The target is an Eae-like protein, or possibly one domain of it. Its binding site is mostly helical, with hydrophobic side chains set among charged ones.

Target sequence: MVLASDYAELEAKCAALAADNDKAMESLKQGDAVVKLAHEKFSVLAAENETLKYQEPKLAAMMSCLDAFYAEDDVPERAMMAAYNILRKSVGTPATDAFLAEVRASARNEGINYAASRLAAAFNHGFLDKPVSEVLDVTRMILSAKEDLANNPLPADDGLSGEYAEKSIEEWETQLRKGAKS

Starting design, a 65-residue minibinder: SEELSDEEKVRAFEEFVEIAKRARGEGGSYLDAANEFLLSLYARRWPKRFTPEVRERFLRKFRAQ

Predicted structure:
Amino acid sequence: MVLASDYAELEAKCAALAADNDKAMESLKQGDAVVKLAHEKFSVLAAENETLKYQEPKLAAMMSCLDAFYAEDDVPERAMMAAYNILRKSVGTPATDAFLAEVRASARNEGINYAASRLAAAFNHGFLDKPVSEVLDVTRMILSAKEDLANNPLPADDGLSGEYAEKSIEEWETQLRKGAKS
Amino acid sequence: SEELSDEEKVRAFEEFVEIAKRARGEGGSYLDAANEFLLSLYARRWPKRFTPEVRERFLRKFRAQ
């Protein structure tokens, strides 16, 4: 005997299973798109590698290479590296360079996400005694660095290289020691 | 300082072409050919300094690129 409440429970369970199946199908479609994109990128990289494998020597590059090699009087390592860099740079690898830049950007963004997530987790677990509005602003500021760095890569000698943060920490620790000695 | 005549540069280019052909036949790359060619220049320019240890050092250095 099936009660009306048992029928309603079964319908709710079927709806939940259908929703789970829809989520799984969407995840598979997204995964398939990522695999296709990776395949296209690897195919371009493979073609570029085959071009490198069969690259014809270029006379102009060789003339420059020889001039650089013999310009060094008595420093063999400098002569070798100068000449090698000319020959290496004479072969363009735009797809490989683009792929490496994309991988580096992705790794950078993962680091920023991780740092922001650690801050949010520290607040949510009660390790920070600060107003939520301040934590929100700082967390958003950290996450916004992803767009900032994508549009404006930092020069090596800019004040945001991590050195500024480490110096600030040293100064704050000094201030705390002086306060504790009082 | 040493300078190559145009004829010497052409001969060097022809040598590089032959090294590149051999590298291709062995499954190597243009850069493998460049490496071998430059090591041959080193050996000719500084024969007393060109040792098996120097050769291996540059092979490792170029592979790390």

All structures here are predicted, and every verdict on binding is computed from their interfaces rather than measured. Each round mutates the template, the best binder so far, and mutations carry forward only if the variant outperforms it.

## Round 1

Asparagine in place of Phe37, phenylalanine in place of Tyr42 and glycine in place of Arg45 underperform badly in silico. The variant cannot be placed reliably on the target. Losing Phe37's packing against target Met62 and Leu66, and Arg45's hydrogen bonds to the backbone of target Phe69 and Glu72, could each contribute.

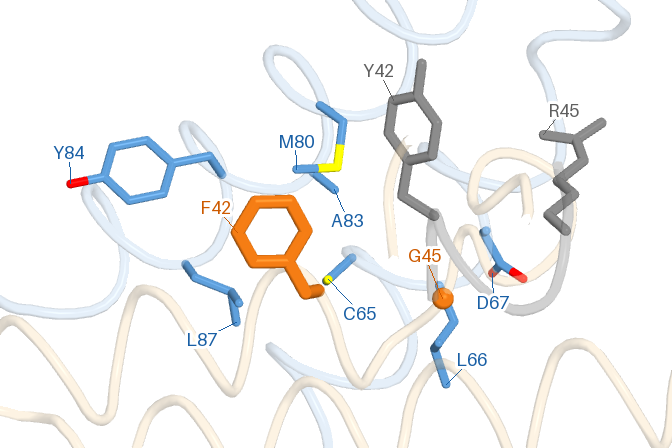
Gly45 and Phe42 laid onto the earlier pose near target Leu66, Met80 and Tyr84, with old side chains gray, new ones orange and target residues blue. In every panel, a dashed line is a polar contact in that particular model; some don't hold up in repeat predictions, and the text doesn't count them.

## Round 2

With tyrosine in place of Phe58, the binder is predicted to bind better and becomes the template. Both rings lie against target Glu77 and Met80. The hydroxyl may suit this partly polar spot, though the unchanged contacts leave the gain unexplained.

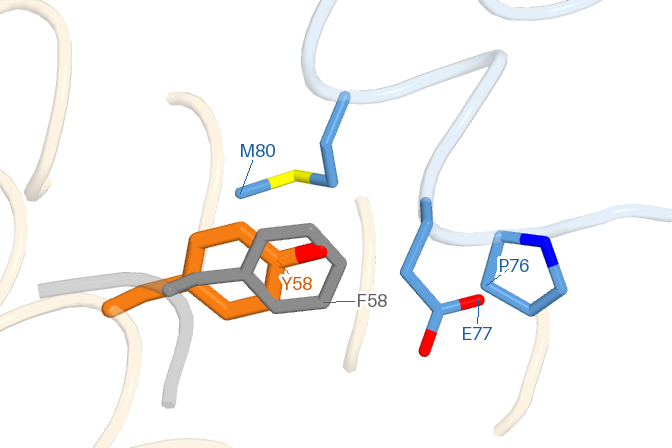
Tyrosine in place of Phe58, beside target Glu77 and Met80.

## Round 3

Tryptophan in place of Gly28, isoleucine in place of Leu41 and phenylalanine in place of Tyr42 are together predicted to bind worse. Trp28 only grazes target Lys53, and Phe42 keeps the tyrosine's partners. Ile41 holds target Phe69 but loses Leu66, perhaps because its branched shape fits less well.

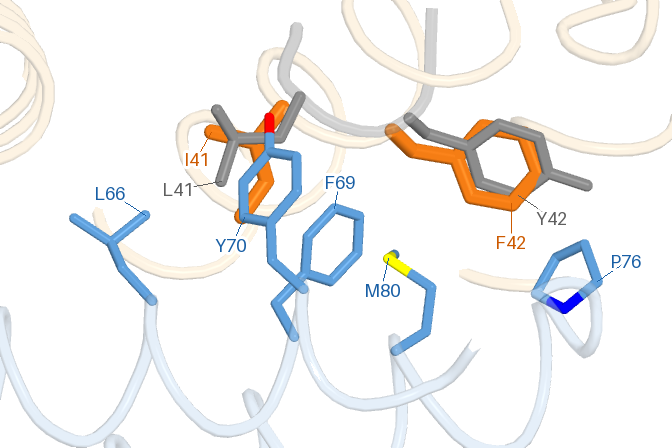
Phe42 and Ile41 with target Leu66, Phe69, Pro76 and Met80.

## Round 4

Asparagine in place of Leu38, histidine in place of Arg45 and tyrosine in place of Arg49 give far worse predicted binding. No dependable pose emerges. Leu38 sat against target Met80, Ala83 and Tyr84, a greasy patch that probably suits an amide poorly. The arginine mutations also remove a long hydrogen-bond donor and the charge that paired with target Asp74.

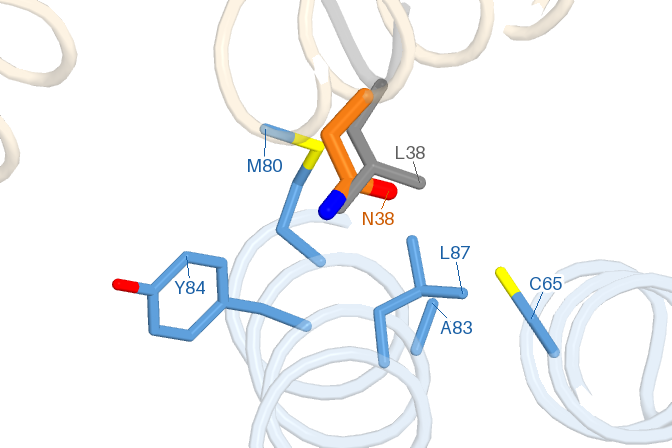
Asn38 laid onto the earlier pose, near target Met80, Ala83 and Tyr84.

## Round 5

Tryptophan in place of Phe13 underperforms in silico. In the first helix, phenylalanine spans target Pro57, Lys58, Leu59 and Met62, while tryptophan keeps only Leu59 and Met62. The larger ring apparently cannot settle into the same space.

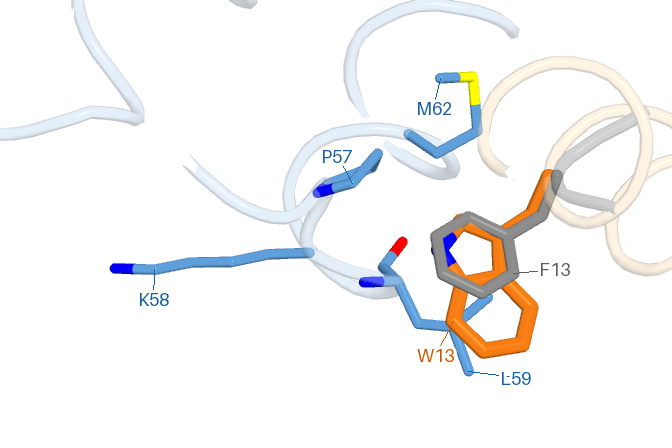
Tryptophan in place of Phe13, with target Pro57, Lys58, Leu59 and Met62.

## Round 6

Predicted binding is much worse with glutamate in place of Ser29, methionine in place of Leu31 and tyrosine in place of Arg45. Met31 adds contact with target Leu87 and Val91, but Glu29 loosens contact with target Lys53. Tyr45 still rests on target Phe69 and Tyr70, without arginine's charge or backbone hydrogen bond, a plausible cost.

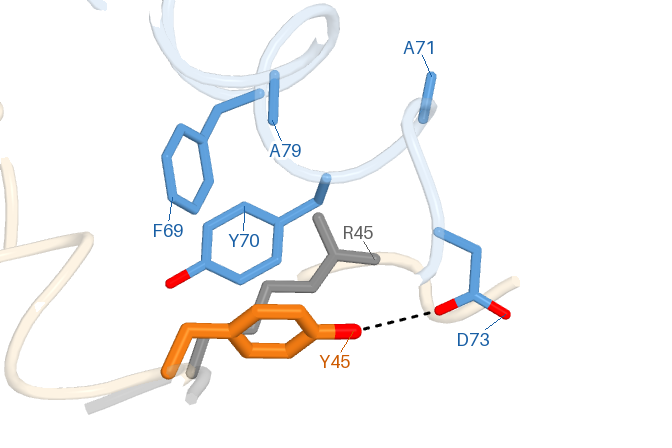
Tyrosine in place of Arg45, near target Phe69, Tyr70 and Asp73.

## Round 7

Lysine in place of Leu4, glycine in place of Arg24 and methionine in place of Leu38 perform about level with the template in silico, so the template stays. Met38 reaches further, adding target Phe69 and Leu87. Lys4 loses target Leu66, and Gly24 mostly lets go of target Tyr54. Gains and losses may cancel.

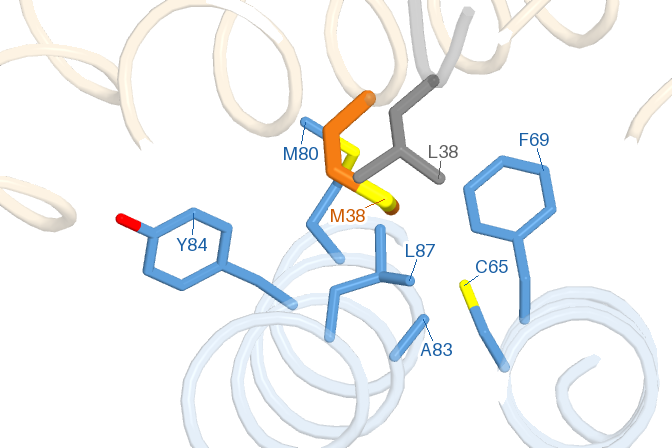
Methionine in place of Leu38, among target Phe69, Met80, Tyr84 and Leu87.

## Round 8

Lysine in place of Leu31 is predicted to bind far worse. Leucine, in the second helix, packed against target Tyr84 and Arg88. Lysine loses the tyrosine and brings a positive charge close to the arginine, making repulsion a likely cause. Further off, binder Phe13 and Val17 come away from target Pro57.

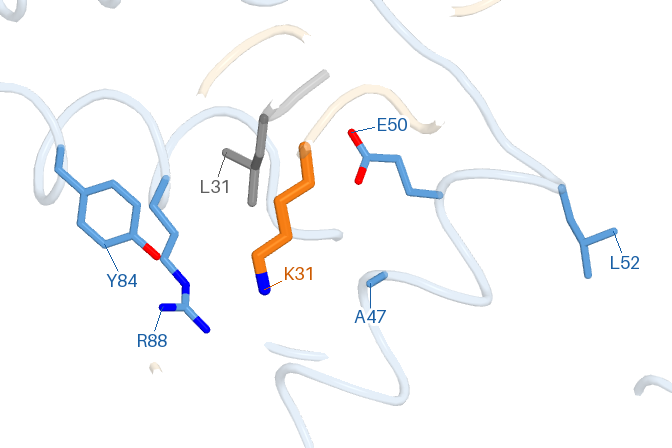
Lysine in place of Leu31, near target Tyr84 and Arg88.

## Round 9

Valine in place of Ala20, tyrosine in place of Leu31 and glutamine in place of Asn35 outperform the template in silico, and all carry forward. Val20 stays on target Pro57. Tyr31 lays an uncharged ring against target Arg88 and Val91, while Gln35 hydrogen-bonds to target Tyr84, which the shorter asparagine did not steadily reach. Any of them could drive the gain.

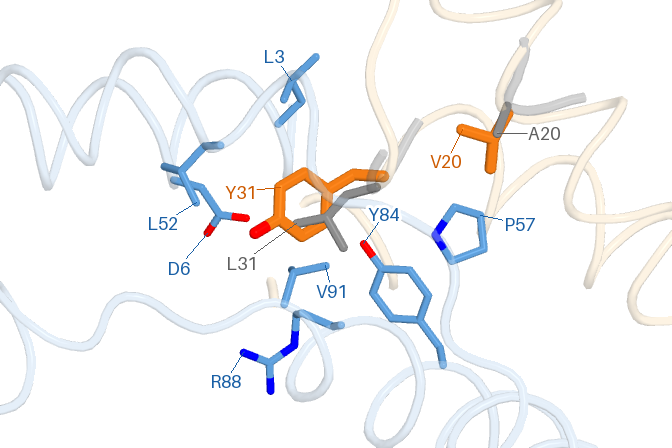
Tyr31 and Val20 with target Pro57, Tyr84, Arg88 and Val91.

## Round 10

A variant with valine in place of Glu2, leucine in place of Gly28 and lysine in place of Arg45 is predicted to bind better and takes over as template. Val2 and Leu28 hardly meet the target. Lys45 keeps arginine's packing on target Phe69 and Tyr70 and its hydrogen bond to the Glu72 backbone, and forms a salt bridge with target Asp73. That pairing may help, although binder Arg49 loses its bridge to target Asp74.

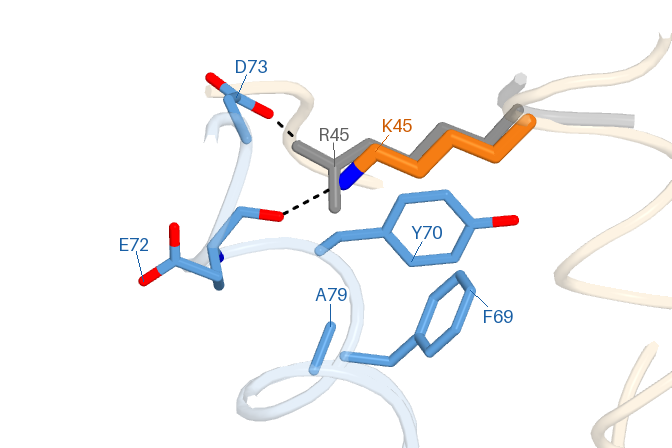
Lysine in place of Arg45, with target Phe69, Tyr70, Glu72 and Asp73.

## Round 11

Tryptophan in place of Tyr30, asparagine in place of Gln35 and tyrosine in place of Trp46 underperform heavily in silico. The pose shifts, and Trp30 moves toward target Phe42 and Leu45, abandoning tyrosine's hydrogen bonds to target Ser90 and the Leu87 backbone. Asn35 loses the bond to target Tyr84. These losses probably outweigh Tyr46's new bond to the target Glu72 backbone.

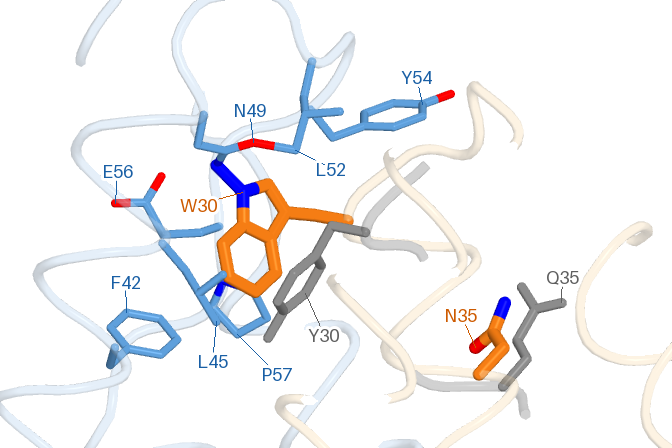
Trp30 and Asn35, with the old binder laid onto the new pose, near target Phe42, Leu45 and Pro57.

## Round 12

With phenylalanine in place of Asp6, tryptophan in place of Leu39 and isoleucine in place of Lys45, predicted binding is far worse. The new rings gain packing on target Met63 and Met80, respectively. Ile45 still touches target Phe69 and Tyr70 but can form neither of lysine's polar bonds, which added bulk seemingly does not replace.

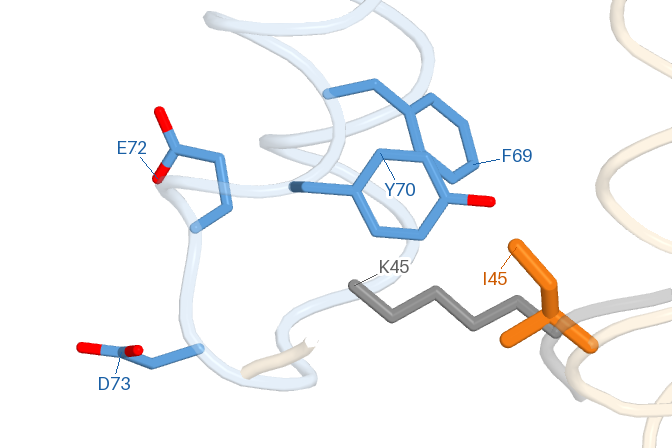
Isoleucine in place of Lys45, beside target Phe69, Tyr70, Glu72 and Asp73.

## Round 13

Valine in place of Phe13, tryptophan in place of Tyr42 and serine in place of Phe62 underperform by a wide margin in silico. Val13 retains only target Met62, and Ser62 gives up the third helix's ring contact with target Met80, Met81 and Tyr84. Trp42 adds target Glu77, evidently too little to offset the lost hydrophobic surface.

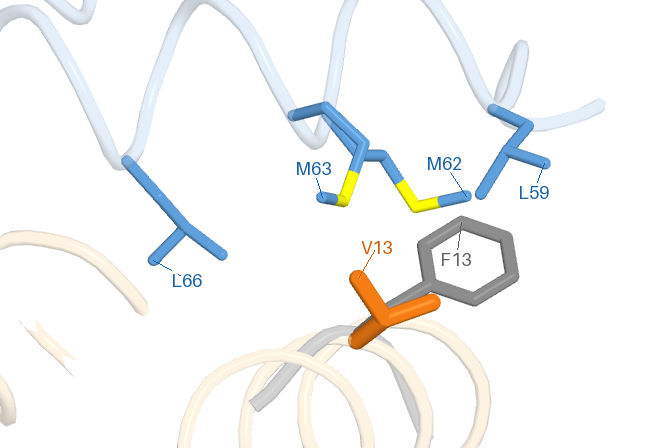
Valine in place of Phe13, with the old binder laid onto the new pose, near target Leu59 and Met62.

## Round 14

The binder is predicted to bind worse with asparagine in place of Arg24, aspartate in place of Lys45 and asparagine in place of Lys61. Their salt bridges to target Glu56, Asp73 and Glu77 vanish, although Asp45 hydrogen-bonds to target Tyr70. These acidic parts of the site seem to prefer positive partners.

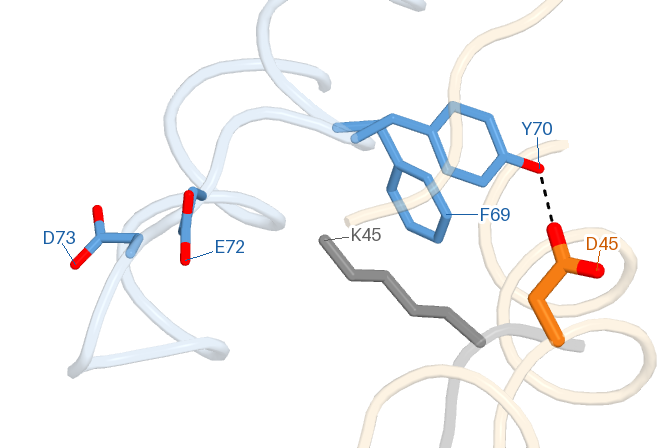
Aspartate in place of Lys45, near target Tyr70, Glu72 and Asp73.

## Round 15

Aspartate in place of Val2, methionine in place of Phe13 and aspartate in place of Tyr31 fall far below the template in silico. Asp2 makes no lasting contact. Met13 leaves target Pro57 for Ala38 and Phe42, and Asp31 trades packing on target Leu52, Arg88 and Val91 for a hydrogen bond to Tyr84. Without these rings, the binder appears to slip from its seat.

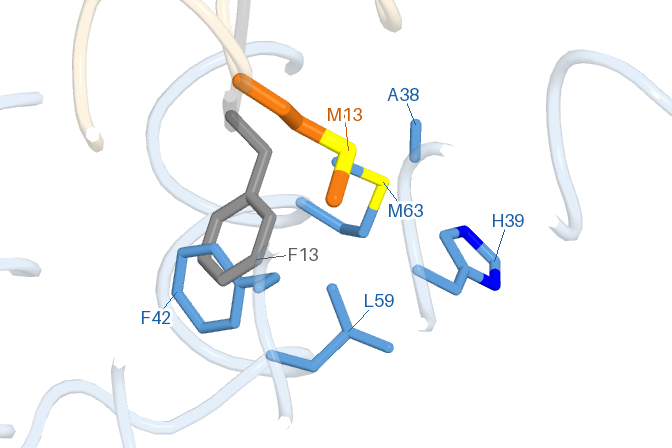
Methionine in place of Phe13, with the old binder laid onto the new pose, near target Ala38, Phe42 and Leu59.

## Round 16

Isoleucine in place of Phe13, tyrosine in place of Leu39 and phenylalanine in place of Tyr42 are predicted to bind much worse. Tyr39 gains target Met80, and Phe42 keeps the old contacts. Ile13 moves toward target Met63 and Leu66 and off Pro57 and Lys58, a loss common to every replacement tried here and a likely contributor.

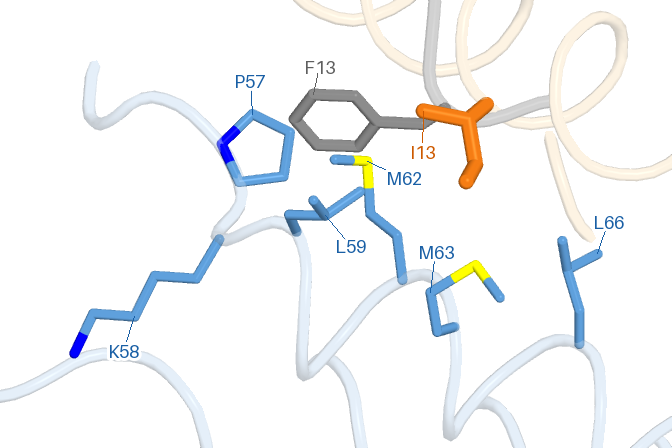
Isoleucine in place of Phe13, among target Pro57, Leu59, Met62 and Leu66.

## Round 17

Phenylalanine in place of Leu28 leaves predicted binding essentially unchanged and is not kept. Leucine only brushed target Lys53 and the ring finds no steady partner, so this loop position probably contributes little.

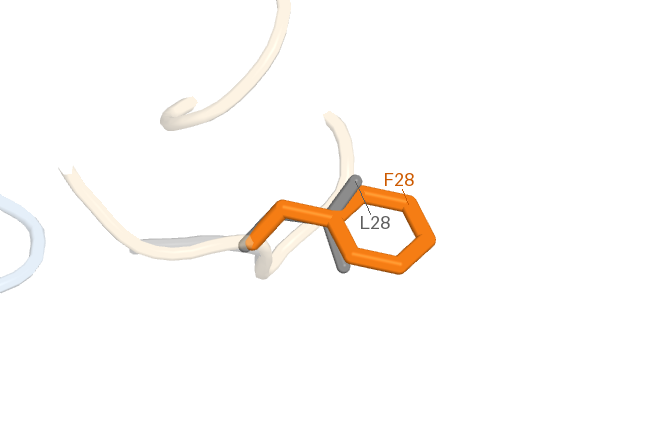
Phenylalanine in place of Leu28, with no target residue close enough to draw.

## What the predictions favor

The best design comes from round 10 and far outperforms the start in silico, with a confidently modelled interface. It carries the mutations to Val2, Val20, Leu28, Tyr31, Gln35, Lys45 and Tyr58.

Final design: SVELSDEEKVRAFEEFVEIVKRARGEGLSYYDAAQEFLLSLYARKWPKRFTPEVRERYLRKFRAQ

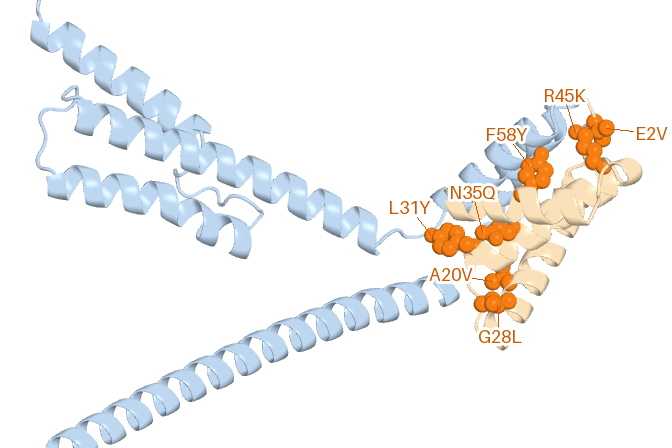
The final complex, with the target pale blue, the binder pale orange and side chains that differ from the start as orange spheres.

The predictions favor a well-fitted hydrophobic core. Binder position 13 does best as phenylalanine, spanning target Pro57 to Met62. Phe37 covers target Met62, while Leu38, Tyr42 and Phe62 gather around target Met80; methionine also appears tolerable at 38. Tyrosine beats phenylalanine at 58.

Around that core, they favor tyrosine at binder position 30 for target Ser90, an uncharged ring at 31 against target Arg88, and glutamine at 35 to reach target Tyr84. Long positive side chains at 24, 45 and 61 pair with target Glu56, Asp73 and Glu77, though 24 may be dispensable. Most of these preferences are inferred from combined mutations.

The clearest things to avoid, each tested alone, are tryptophan at binder position 13 and lysine at 31. The predictions also argue against small polar residues in the core and against giving up the positive charge at 45.